# Reshaping a nanobody surface around a TRAM domain loop

An aspartate stands out on this target: it sits on an exposed loop between a glycine and an isoleucine, so a negative charge, a bare stretch of backbone and a greasy side chain lie side by side. A binder has to satisfy all three at once. The target is the TRAM domain-containing protein from Candidatus Hadarchaeia, and the binder is a nanobody of 116 residues. Every structure and every outcome described here is a computer prediction; no binding has been measured in the laboratory.

Target sequence: MKKISEYPGLKVYSDKAKYVGTVDDVLIDDKAGVIVGLAFGRREGKILSIPYKGVMAIGDIVLVRTRKPEGAE

Starting nanobody sequence: QVQLQESGGGLVQAGGSLRLSCAASGNISSNTFFGWYRQAPGKEREFVAGISRRDTFYADSVKGRFTISRDNAKNTVYLQMNSLKPEDTAVYYCAALDIDTEETYWGQGTQVTVSS

Folding the sequences together gives this model.
Amino acid sequence: MKKISEYPGLKVYSDKAKYVGTVDDVLIDDKAGVIVGLAFGRREGKILSIPYKGVMAIGDIVLVRTRKPEGAE
Amino acid sequence: QVQLQESGGGLVQAGGSLRLSCAASGNISSNTFFGWYRQAPGKEREFVAGISRRDTFYADSVKGRFTISRDNAKNTVYLQMNSLKPEDTAVYYCAALDIDTEETYWGQGTQVTVSS
């Protein structure tokens, strides 16, 4: 069990051992009360994030699945 | 710099077991994630299992069959592979991910061949 305050600072790696980013914040659907993504901060005014369904596991790091391309890299 | 040397690969019958070792040397941070990855002919390299300071991680395809462990005194990581299947045939690579510096180091790989 993790508090939401423990998520910022976790390093995110893909299932190909590639560093993806460091969690900056947690994105919540406040109507449904569920986590929907992990944010890495902003680049050029947009929030960089991954969908929570792409998370394979969370512990000392976050492990994420490499998706089929939609421009990701 | 970190250097990784895999060992323990070989030929084994389906249903059998192998234990892989990954000996790490060099400047190894206590905050290092070690992972096993594999690549079958014609396939992309895929995650198998990993171990951080406090946690273990497994791909769904190996849960219950493979166990990762580490010996911190020897800087060595082990992958116990049980109930092996022909689809486990691959070159197995050890990787070290330094969480603090975000650097990744790879070993040269060890072949595992599972015959039916």
């Amino acid at each position: 069990m993790k508090k939401i305050s423990e998520y910022p600072g976790l390093k995110v790696y893909s299932d190909k051992a590639k560093y993806v980013g460091t969690v900056d914040d947690v994105l919540i659907d406040d109507k449904a009360g569920v986590i929907v993504g992990l944010a890495f901060g902003r680049r050029e005014g947009k929030i960089l994030s991954i969908p929570y369904k792409g998370v394979m596991a969370i512990g000392d790091i976050v492990l994420v699945r490499t998706r089929k391309p939609e421009g990701a890299e | 710099q970190v250097q990784l040397q895999e060992s323990g690969g070989g030929l084994v019958q389906a249903g059998g077991s192998l234990r892989l070792s990954c000996a790490a040397s060099g400047n190894i941070s206590s905050n290092t994630f070690f992972g096993w990855y594999r690549q079958a002919p014609g396939k992309e390299r895929e995650f198998v299992a990993g171990i951080s300071r406090r946690d273990t991680f497994y791909a769904d395809s190996v849960k219950g069959r493979f166990t990762i462990s580490r010996d911190n005194a020897k800087n060595t990581v082990y992958l116990q592979m049980n109930s092996l299947k022909p689809e486990d045939t691959a070159v197995y690579y050890c990787a070290a991910l330094d969480i603090d510096t975000e650097e990744t180091y790879w070993g040269q790989g060890t072949q595992v061949t599972v015959s039916s």

Numbering runs sequentially along each chain as shown, not by an antibody scheme.

The aspartate is the target's D60, flanked by G59 and I61. Next to this loop lie the strand residues A57 and L63. A second patch combines the target's K11 and Y13, on a strand, with the loop residues D15, K16, A17, K18 and Y19. It is rich in positive charge but also offers aromatic and small nonpolar surface.

The starting nanobody spans both patches. From CDR2, the side chains of S52 and D55 hydrogen bond to D60, D55 reaching its backbone, while F57 lies against A57, G59 and I61. F33 in CDR1 also covers I61. In CDR3, L97 contacts Y13 and A17, I99 contacts K11 and I61, E102 forms a salt bridge with K11, and T104 hydrogen bonds to the backbone of A17. The framework contributes too: E44 forms a salt bridge with K16, and R45 hydrogen bonds to K16 through its own backbone.

Edits are tried in sequence, each on the best design so far, called the current lead.

## D55S/E102R

This candidate changes D55 in CDR2 to serine and E102 in CDR3 to arginine. It performs on a par with the starting design in silico, so the lead stays as it is. D55 touches G59 and hydrogen bonds to the backbone of D60, but its negative charge sits close to that of D60. S55 keeps both contacts, removes the like charge and adds a hydrogen bond to the D60 side chain. At the other end, E102 loses its salt bridge with K11 and its hydrogen bond to Y19; R102 only rests against Y19. A gain at D60 may be offsetting a loss at K11, though the pair cannot show this separately.

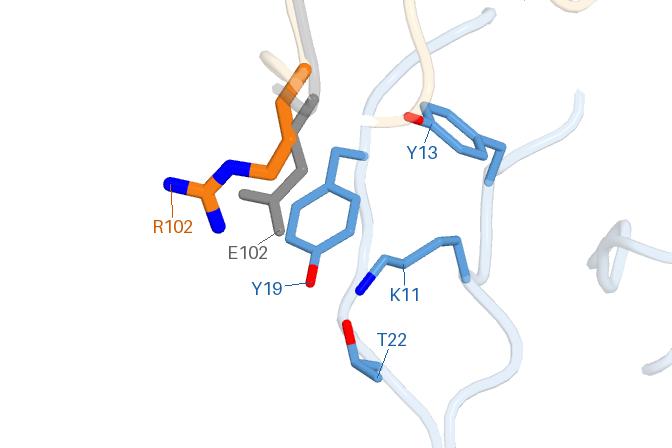
E102R beside the target's K11, Y13 and Y19, with the old side chain in gray, the new one in orange and the target's residues in blue. Dashes in these pictures mark polar contacts in a single prediction; some don't hold up in repeat predictions, and the text doesn't count them.

## S52Y

Here the small S52 of CDR2 becomes tyrosine. The edit is predicted to destabilize the complex severely, and the current lead is kept. S52 hydrogen bonds to the side chain of D60 and lies against it. With Y52, the model no longer places the nanobody dependably on the site, so there are no new contacts to compare. The likely problem is size: a serine fits close to D60, and a much bulkier ring probably does not.

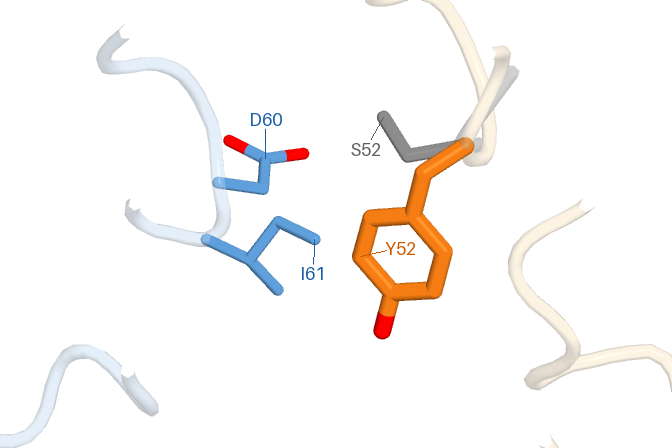
S52Y beside the target's D60 and I61.

## F57Y

F57, near the end of CDR2, becomes tyrosine, which amounts to adding one hydroxyl group to the ring. The candidate outperforms the current lead in silico and replaces it. F57 already covers A57, G59 and I61. Y57 keeps all of that contact and adds hydrogen bonds from its side chain to the backbone of D60 and I61. The neighboring R53 also gains a hydrogen bond to D60 through its backbone. Since this is a single edit, the improvement belongs to it, and the polar hydroxyl on an otherwise unchanged aromatic ring is the probable reason.

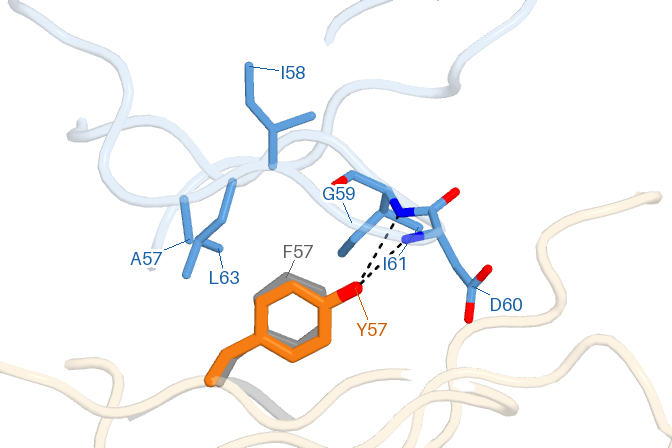
F57Y beside the target's A57, G59, D60 and I61.

## D55H/D98W

Two aspartates change: D55 in CDR2 to histidine and D98 in CDR3 to tryptophan. Predicted binding is weaker than the lead's, and neither edit is carried forward. H55 looks good on paper, since it touches G59 and D60 and hydrogen bonds to both the backbone and the side chain of D60. At position 98, the aspartate only grazes Y13, and the tryptophan does no more. The one recorded loss is a hydrogen bond from the backbone of I99 to K11. These contacts do not really explain the result, and the pairing leaves open which edit is responsible.

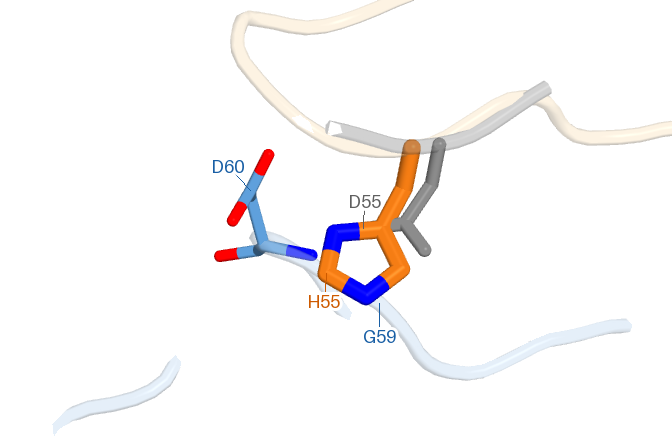
D55H beside the target's G59 and D60.

## Y57I/L97T

This candidate replaces the newly adopted Y57 with isoleucine and L97, in CDR3, with threonine. It underperforms the lead in silico and is set aside. I57 still touches A57 and picks up L63, but it gives up G59, I61 and both hydrogen bonds to the loop backbone. T97 stays against Y13 and loses A17. New backbone hydrogen bonds from I99 to Y13 and from D100 to K11 do not make up the difference. Isoleucine has no polar group to replace the tyrosine hydroxyl, which probably contributes, although L97T may share the blame.

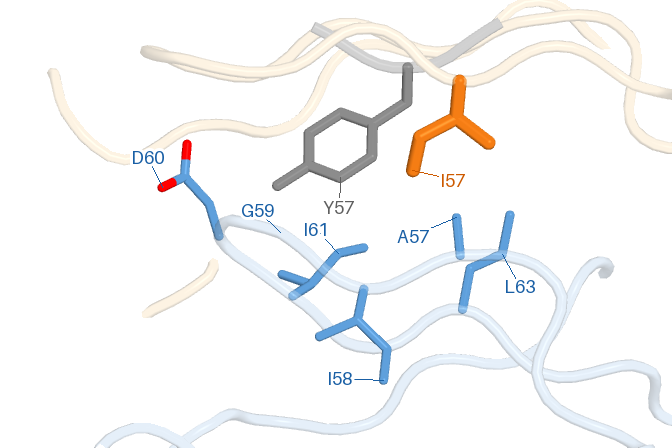
Y57I beside the target's A57, G59, D60, I61 and L63.

## N31D/L97I

N31 in CDR1 becomes aspartate, and L97 in CDR3 becomes isoleucine. The pair is predicted to stabilize the complex, and this candidate becomes the current lead. Neither N31 nor D31 makes a lasting contact with the target. I97 holds the same two neighbors as L97, namely Y13 and A17. The changes appear elsewhere: F33 now reaches Y13, S52 touches I61, and T104 lies against A17, while F47 loses a backbone hydrogen bond with D15. A slight resettling of the nanobody could account for the gain, but the contacts do not say which edit brings it about.

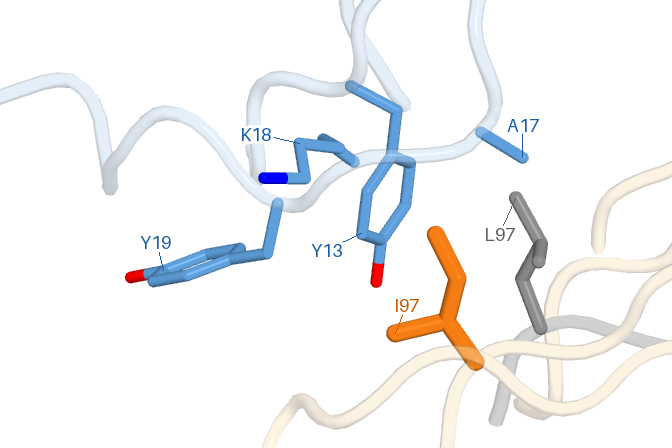
L97I beside the target's Y13, A17, K18 and Y19.

## Y57T/I97V

Both edits shorten a side chain: Y57 becomes threonine and I97 becomes valine. Predicted binding is far weaker, and the lead does not change. In the lead, Y57 covers A57, G59 and I61 and hydrogen bonds to the backbone of D60 and I61 as well as to the D60 side chain. I97 covers Y13 and A17. In the candidate, neither residue has a dependable position against the target. Threonine keeps a hydroxyl but has no ring, so lost aromatic surface is a reasonable suspect, with the part played by I97V unresolved.

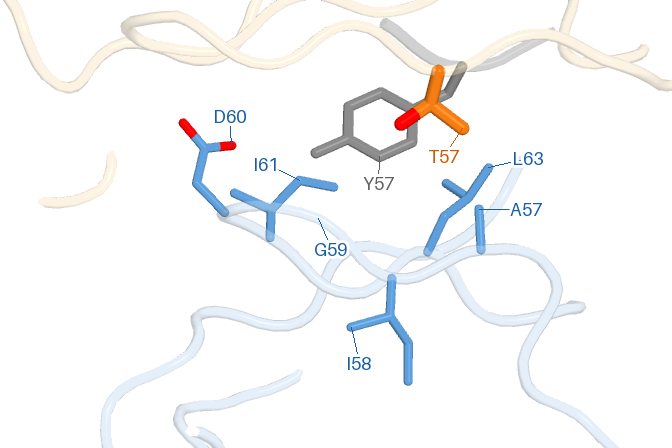
Y57T beside the target's A57, G59, D60 and I61.

## T104W

T104, late in CDR3, becomes tryptophan. The candidate falls far behind the lead in silico and is dropped. T104 hydrogen bonds through its side chain to the backbone of A17 and rests against that residue. W104 leaves the model without a reliable placement on the target. This is a single edit, so the loss is its own, and the much larger side chain is probably too big for the space beside A17.

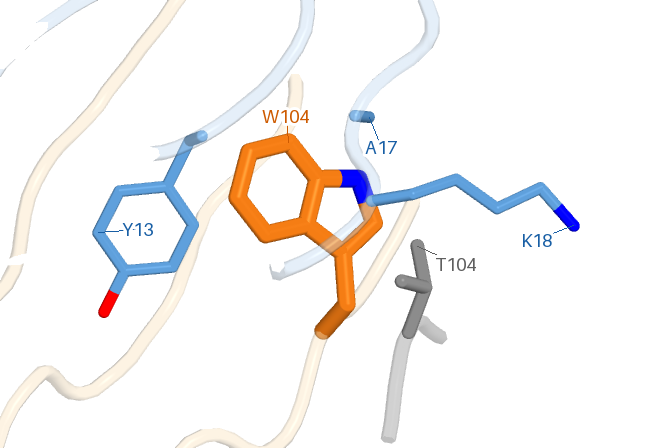
T104W beside the target's Y13, A17 and K18.

## F33R

In CDR1, F33 becomes arginine. This edit is predicted to destabilize the complex strongly, so F33 stays. The phenylalanine bridges the two patches by touching both Y13 and I61. With R33, the predicted interface is no longer well defined. A positively charged side chain is likely a poor substitute for a nonpolar ring between an aromatic residue and an isoleucine.

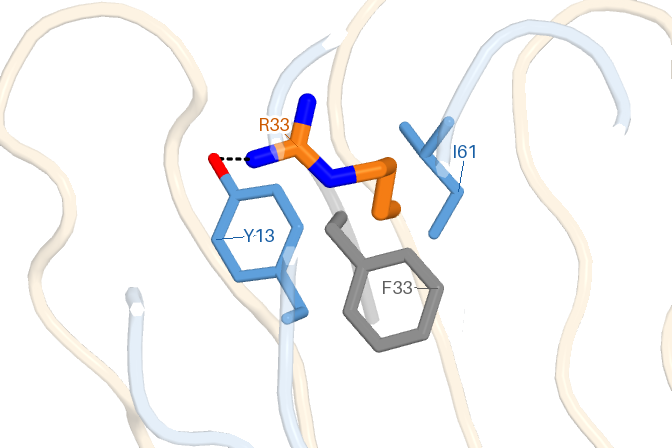
F33R beside the target's Y13 and I61.

## D55A/Y57H

Two CDR2 residues that face the D60 loop change together: D55 to alanine and Y57 to histidine. The candidate does far worse than the lead in silico, and both original residues remain. D55 supplies a hydrogen bond to the backbone of D60, and Y57 supplies both ring contact and several hydrogen bonds. After the edits, no trustworthy arrangement remains at either position. Alanine's side chain cannot hydrogen bond at all, which may matter here, but the effect of each edit remains unseparated.

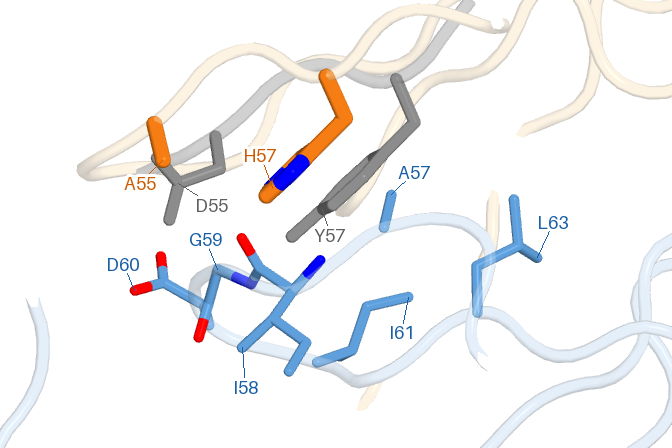
Y57H and D55A beside the target's A57, G59, D60 and I61.

## F33L

F33 is edited again, this time to leucine. Predicted binding is weaker, though the drop is smaller than with arginine, and the lead stands. L33 keeps its contact with Y13 but lets go of I61. Around it, S52 also loses I61, E102 loses its salt bridge with K11, and T104 loses its packing on A17; a backbone hydrogen bond from I99 to K11 is the only gain. Leucine is nonpolar but smaller than phenylalanine and not aromatic, which probably leaves it short of spanning both residues.

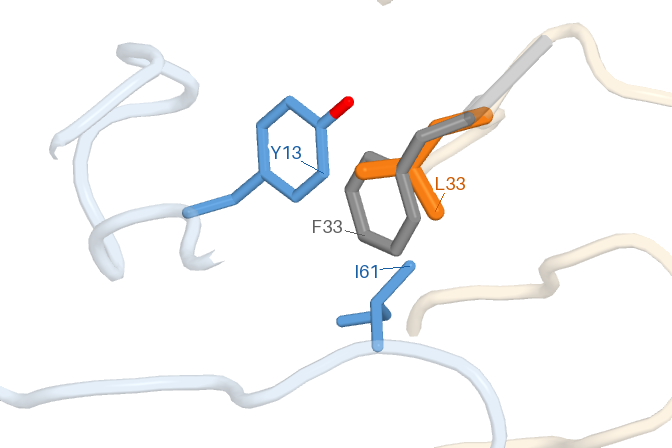
F33L beside the target's Y13 and I61.

## F33W/I99A

F33 becomes tryptophan, while I99 in CDR3 is cut back to alanine. This candidate outperforms the lead in silico and takes its place. W33 keeps Y13 and I61 and extends to L63. I99 has no lasting target contact in the previous lead, whereas A99 sits against K11, Y13 and Y19. I97 also gains K18. In exchange, E102 loses its salt bridge with K11, and Y37 loses its contact with K16. The larger aromatic surface of tryptophan plausibly helps, but I99A comes with it and may deserve part of the credit.

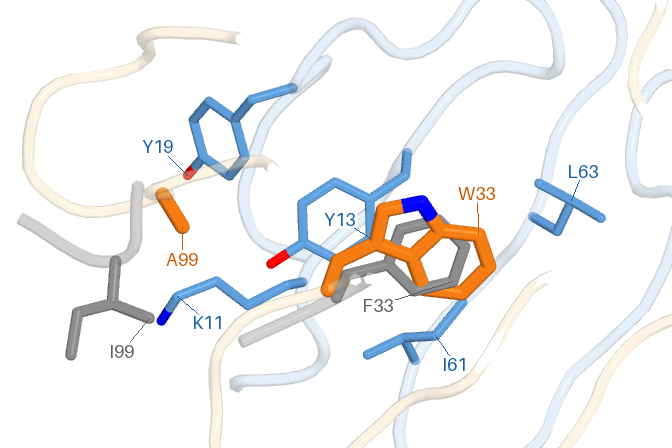
F33W and I99A beside the target's K11, Y13, Y19, I61 and L63.

## S52T/Y57N

In CDR2, S52 becomes threonine and Y57 becomes asparagine. The complex is predicted to be much less stable, and neither edit is kept. S52 hydrogen bonds to D60 and touches I61, while Y57 anchors the same loop through its ring and its hydrogen bonds. The candidate has no dependable interface at either position. Asparagine is polar but lacks an aromatic ring, a likely handicap at position 57. Whether threonine's extra bulk also hurts cannot be told from this pair.

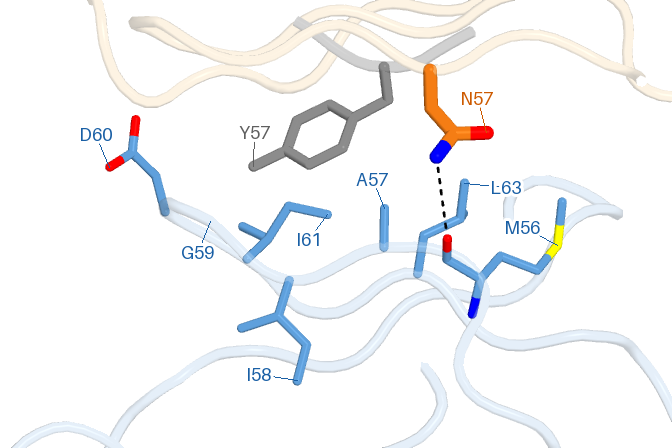
Y57N beside the target's A57, G59, D60 and I61.

## D55E/A95R

D55 becomes glutamate, the same charge on a longer side chain, and A95 in CDR3 becomes arginine. In silico, the candidate underperforms the lead by a wide margin and is rejected. D55 contacts G59 and the backbone of D60, and A95 just brushes A17. Neither replacement settles into a credible position. Both side chains are longer than the ones they replace, so crowding is possible, but the prediction does not show which of them causes the trouble.

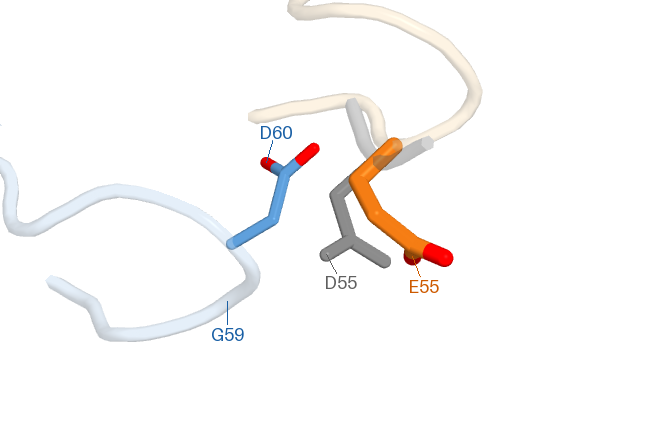
D55E beside the target's G59 and D60, with the variant laid onto the earlier design's pose.

## A95L/T104D

Both edits lie in CDR3 near A17: A95 becomes leucine and T104 becomes aspartate. Predicted binding is far weaker, so the lead holds. A95 makes only glancing contact with A17, while T104 hydrogen bonds to that residue's backbone and rests on it. With both changed, the model finds no reliable fit. Leucine adds bulk and aspartate adds a negative charge; either could disturb this close contact, and the pair does not separate them.

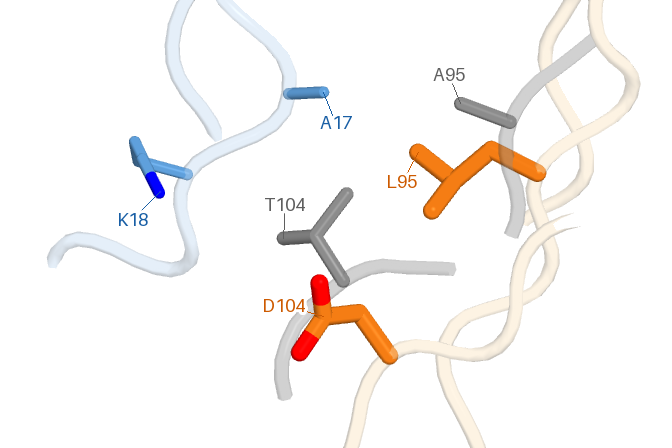
T104D and A95L beside the target's A17 and K18.

## R53E/I97M

R53 in CDR2 becomes glutamate, and I97 in CDR3 becomes methionine. The candidate is predicted to bind far more weakly than the lead and is not adopted, even though its contacts hardly change. E53 keeps the backbone hydrogen bond to D60, and M97 touches the same Y13, A17, K18 and Y19 as I97. Only the contact between W33 and L63 disappears. So small a loss does not explain so large a drop. Placing a negative charge near D60 may be unfavorable, but that remains a guess.

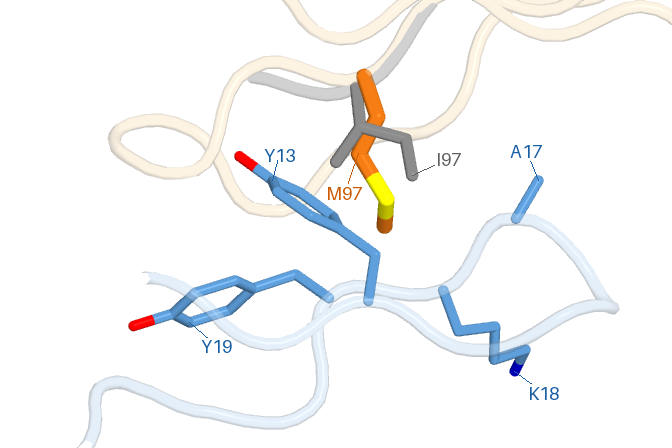
I97M beside the target's Y13, A17, K18 and Y19.

## Y57L/A99L

Y57 becomes leucine, and A99 becomes leucine as well. The candidate falls far short of the lead in silico, and the lead is unchanged. Y57 provides the ring contact and hydrogen bonds at the D60 loop, while A99 sits against K11, Y13 and Y19. Neither leucine has a dependable placement. Leucine cannot make the hydrogen bonds of tyrosine's side chain, and it is bulkier than alanine at position 99, so either edit could be at fault.

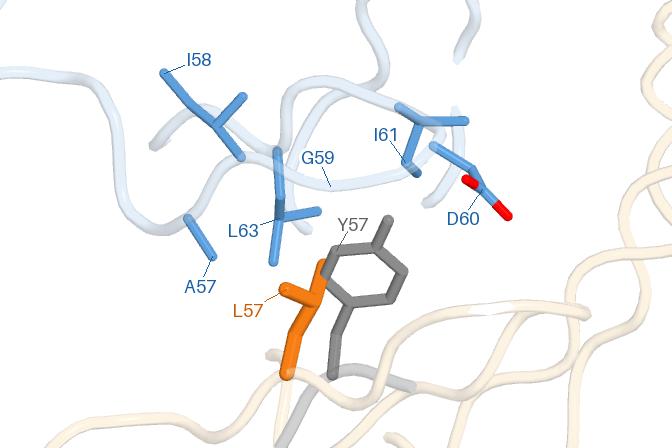
Y57L beside the target's A57, G59, D60 and I61.

## The best design

The best design overall is the one reached with F33W/I99A. It carries N31D, F33W, F57Y, L97I and I99A, and its predicted binding is far stronger than that of the starting nanobody.

Best nanobody sequence: QVQLQESGGGLVQAGGSLRLSCAASGNISSDTWFGWYRQAPGKEREFVAGISRRDTYYADSVKGRFTISRDNAKNTVYLQMNSLKPEDTAVYYCAAIDADTEETYWGQGTQVTVSS

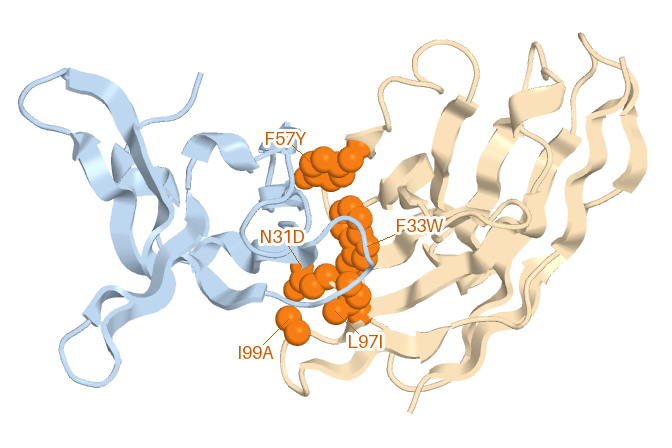
The whole final complex, with the target in pale blue, the binder in pale orange and the side chains that differ from the start as orange spheres.

## What this target wants from a binder

At the D60 loop, the predictions favor a tyrosine at binder position 57, which combines ring contact with A57, G59 and I61 and hydrogen bonds to the loop. The gain over phenylalanine is isolated. Isoleucine, threonine, histidine, asparagine and leucine all accompany losses, though always alongside another edit. Position 52 favors a small polar serine; tyrosine fails there alone, and threonine fails in company. At position 55, aspartate remains the safe choice despite its like charge near D60. Serine is the only replacement that comes through without a loss, and it was paired with E102R.

Between the two patches, position 33 favors a broad aromatic side chain. Arginine and leucine each do worse as single edits, while tryptophan does better together with I99A. The predictions advise against charge here.

Around Y13, A17 and Y19, they favor isoleucine at position 97 and a small alanine at 99, although both arrived in pairs. Position 104 suits threonine, which is compact and able to hydrogen bond to A17; tryptophan is clearly too much of a change. Larger side chains at position 95 look risky, but were never tested alone. The salt bridge from E102 to K11 seems dispensable, since the best design lacks it.

The framework contacts of E44 and R45 with K16 persist in the best design but were never edited, so their importance is untested. The general advice is to match the D60 loop with aromatic surface that can also hydrogen bond, keep side chains small where the fit is close, and avoid adding bulk or charge there.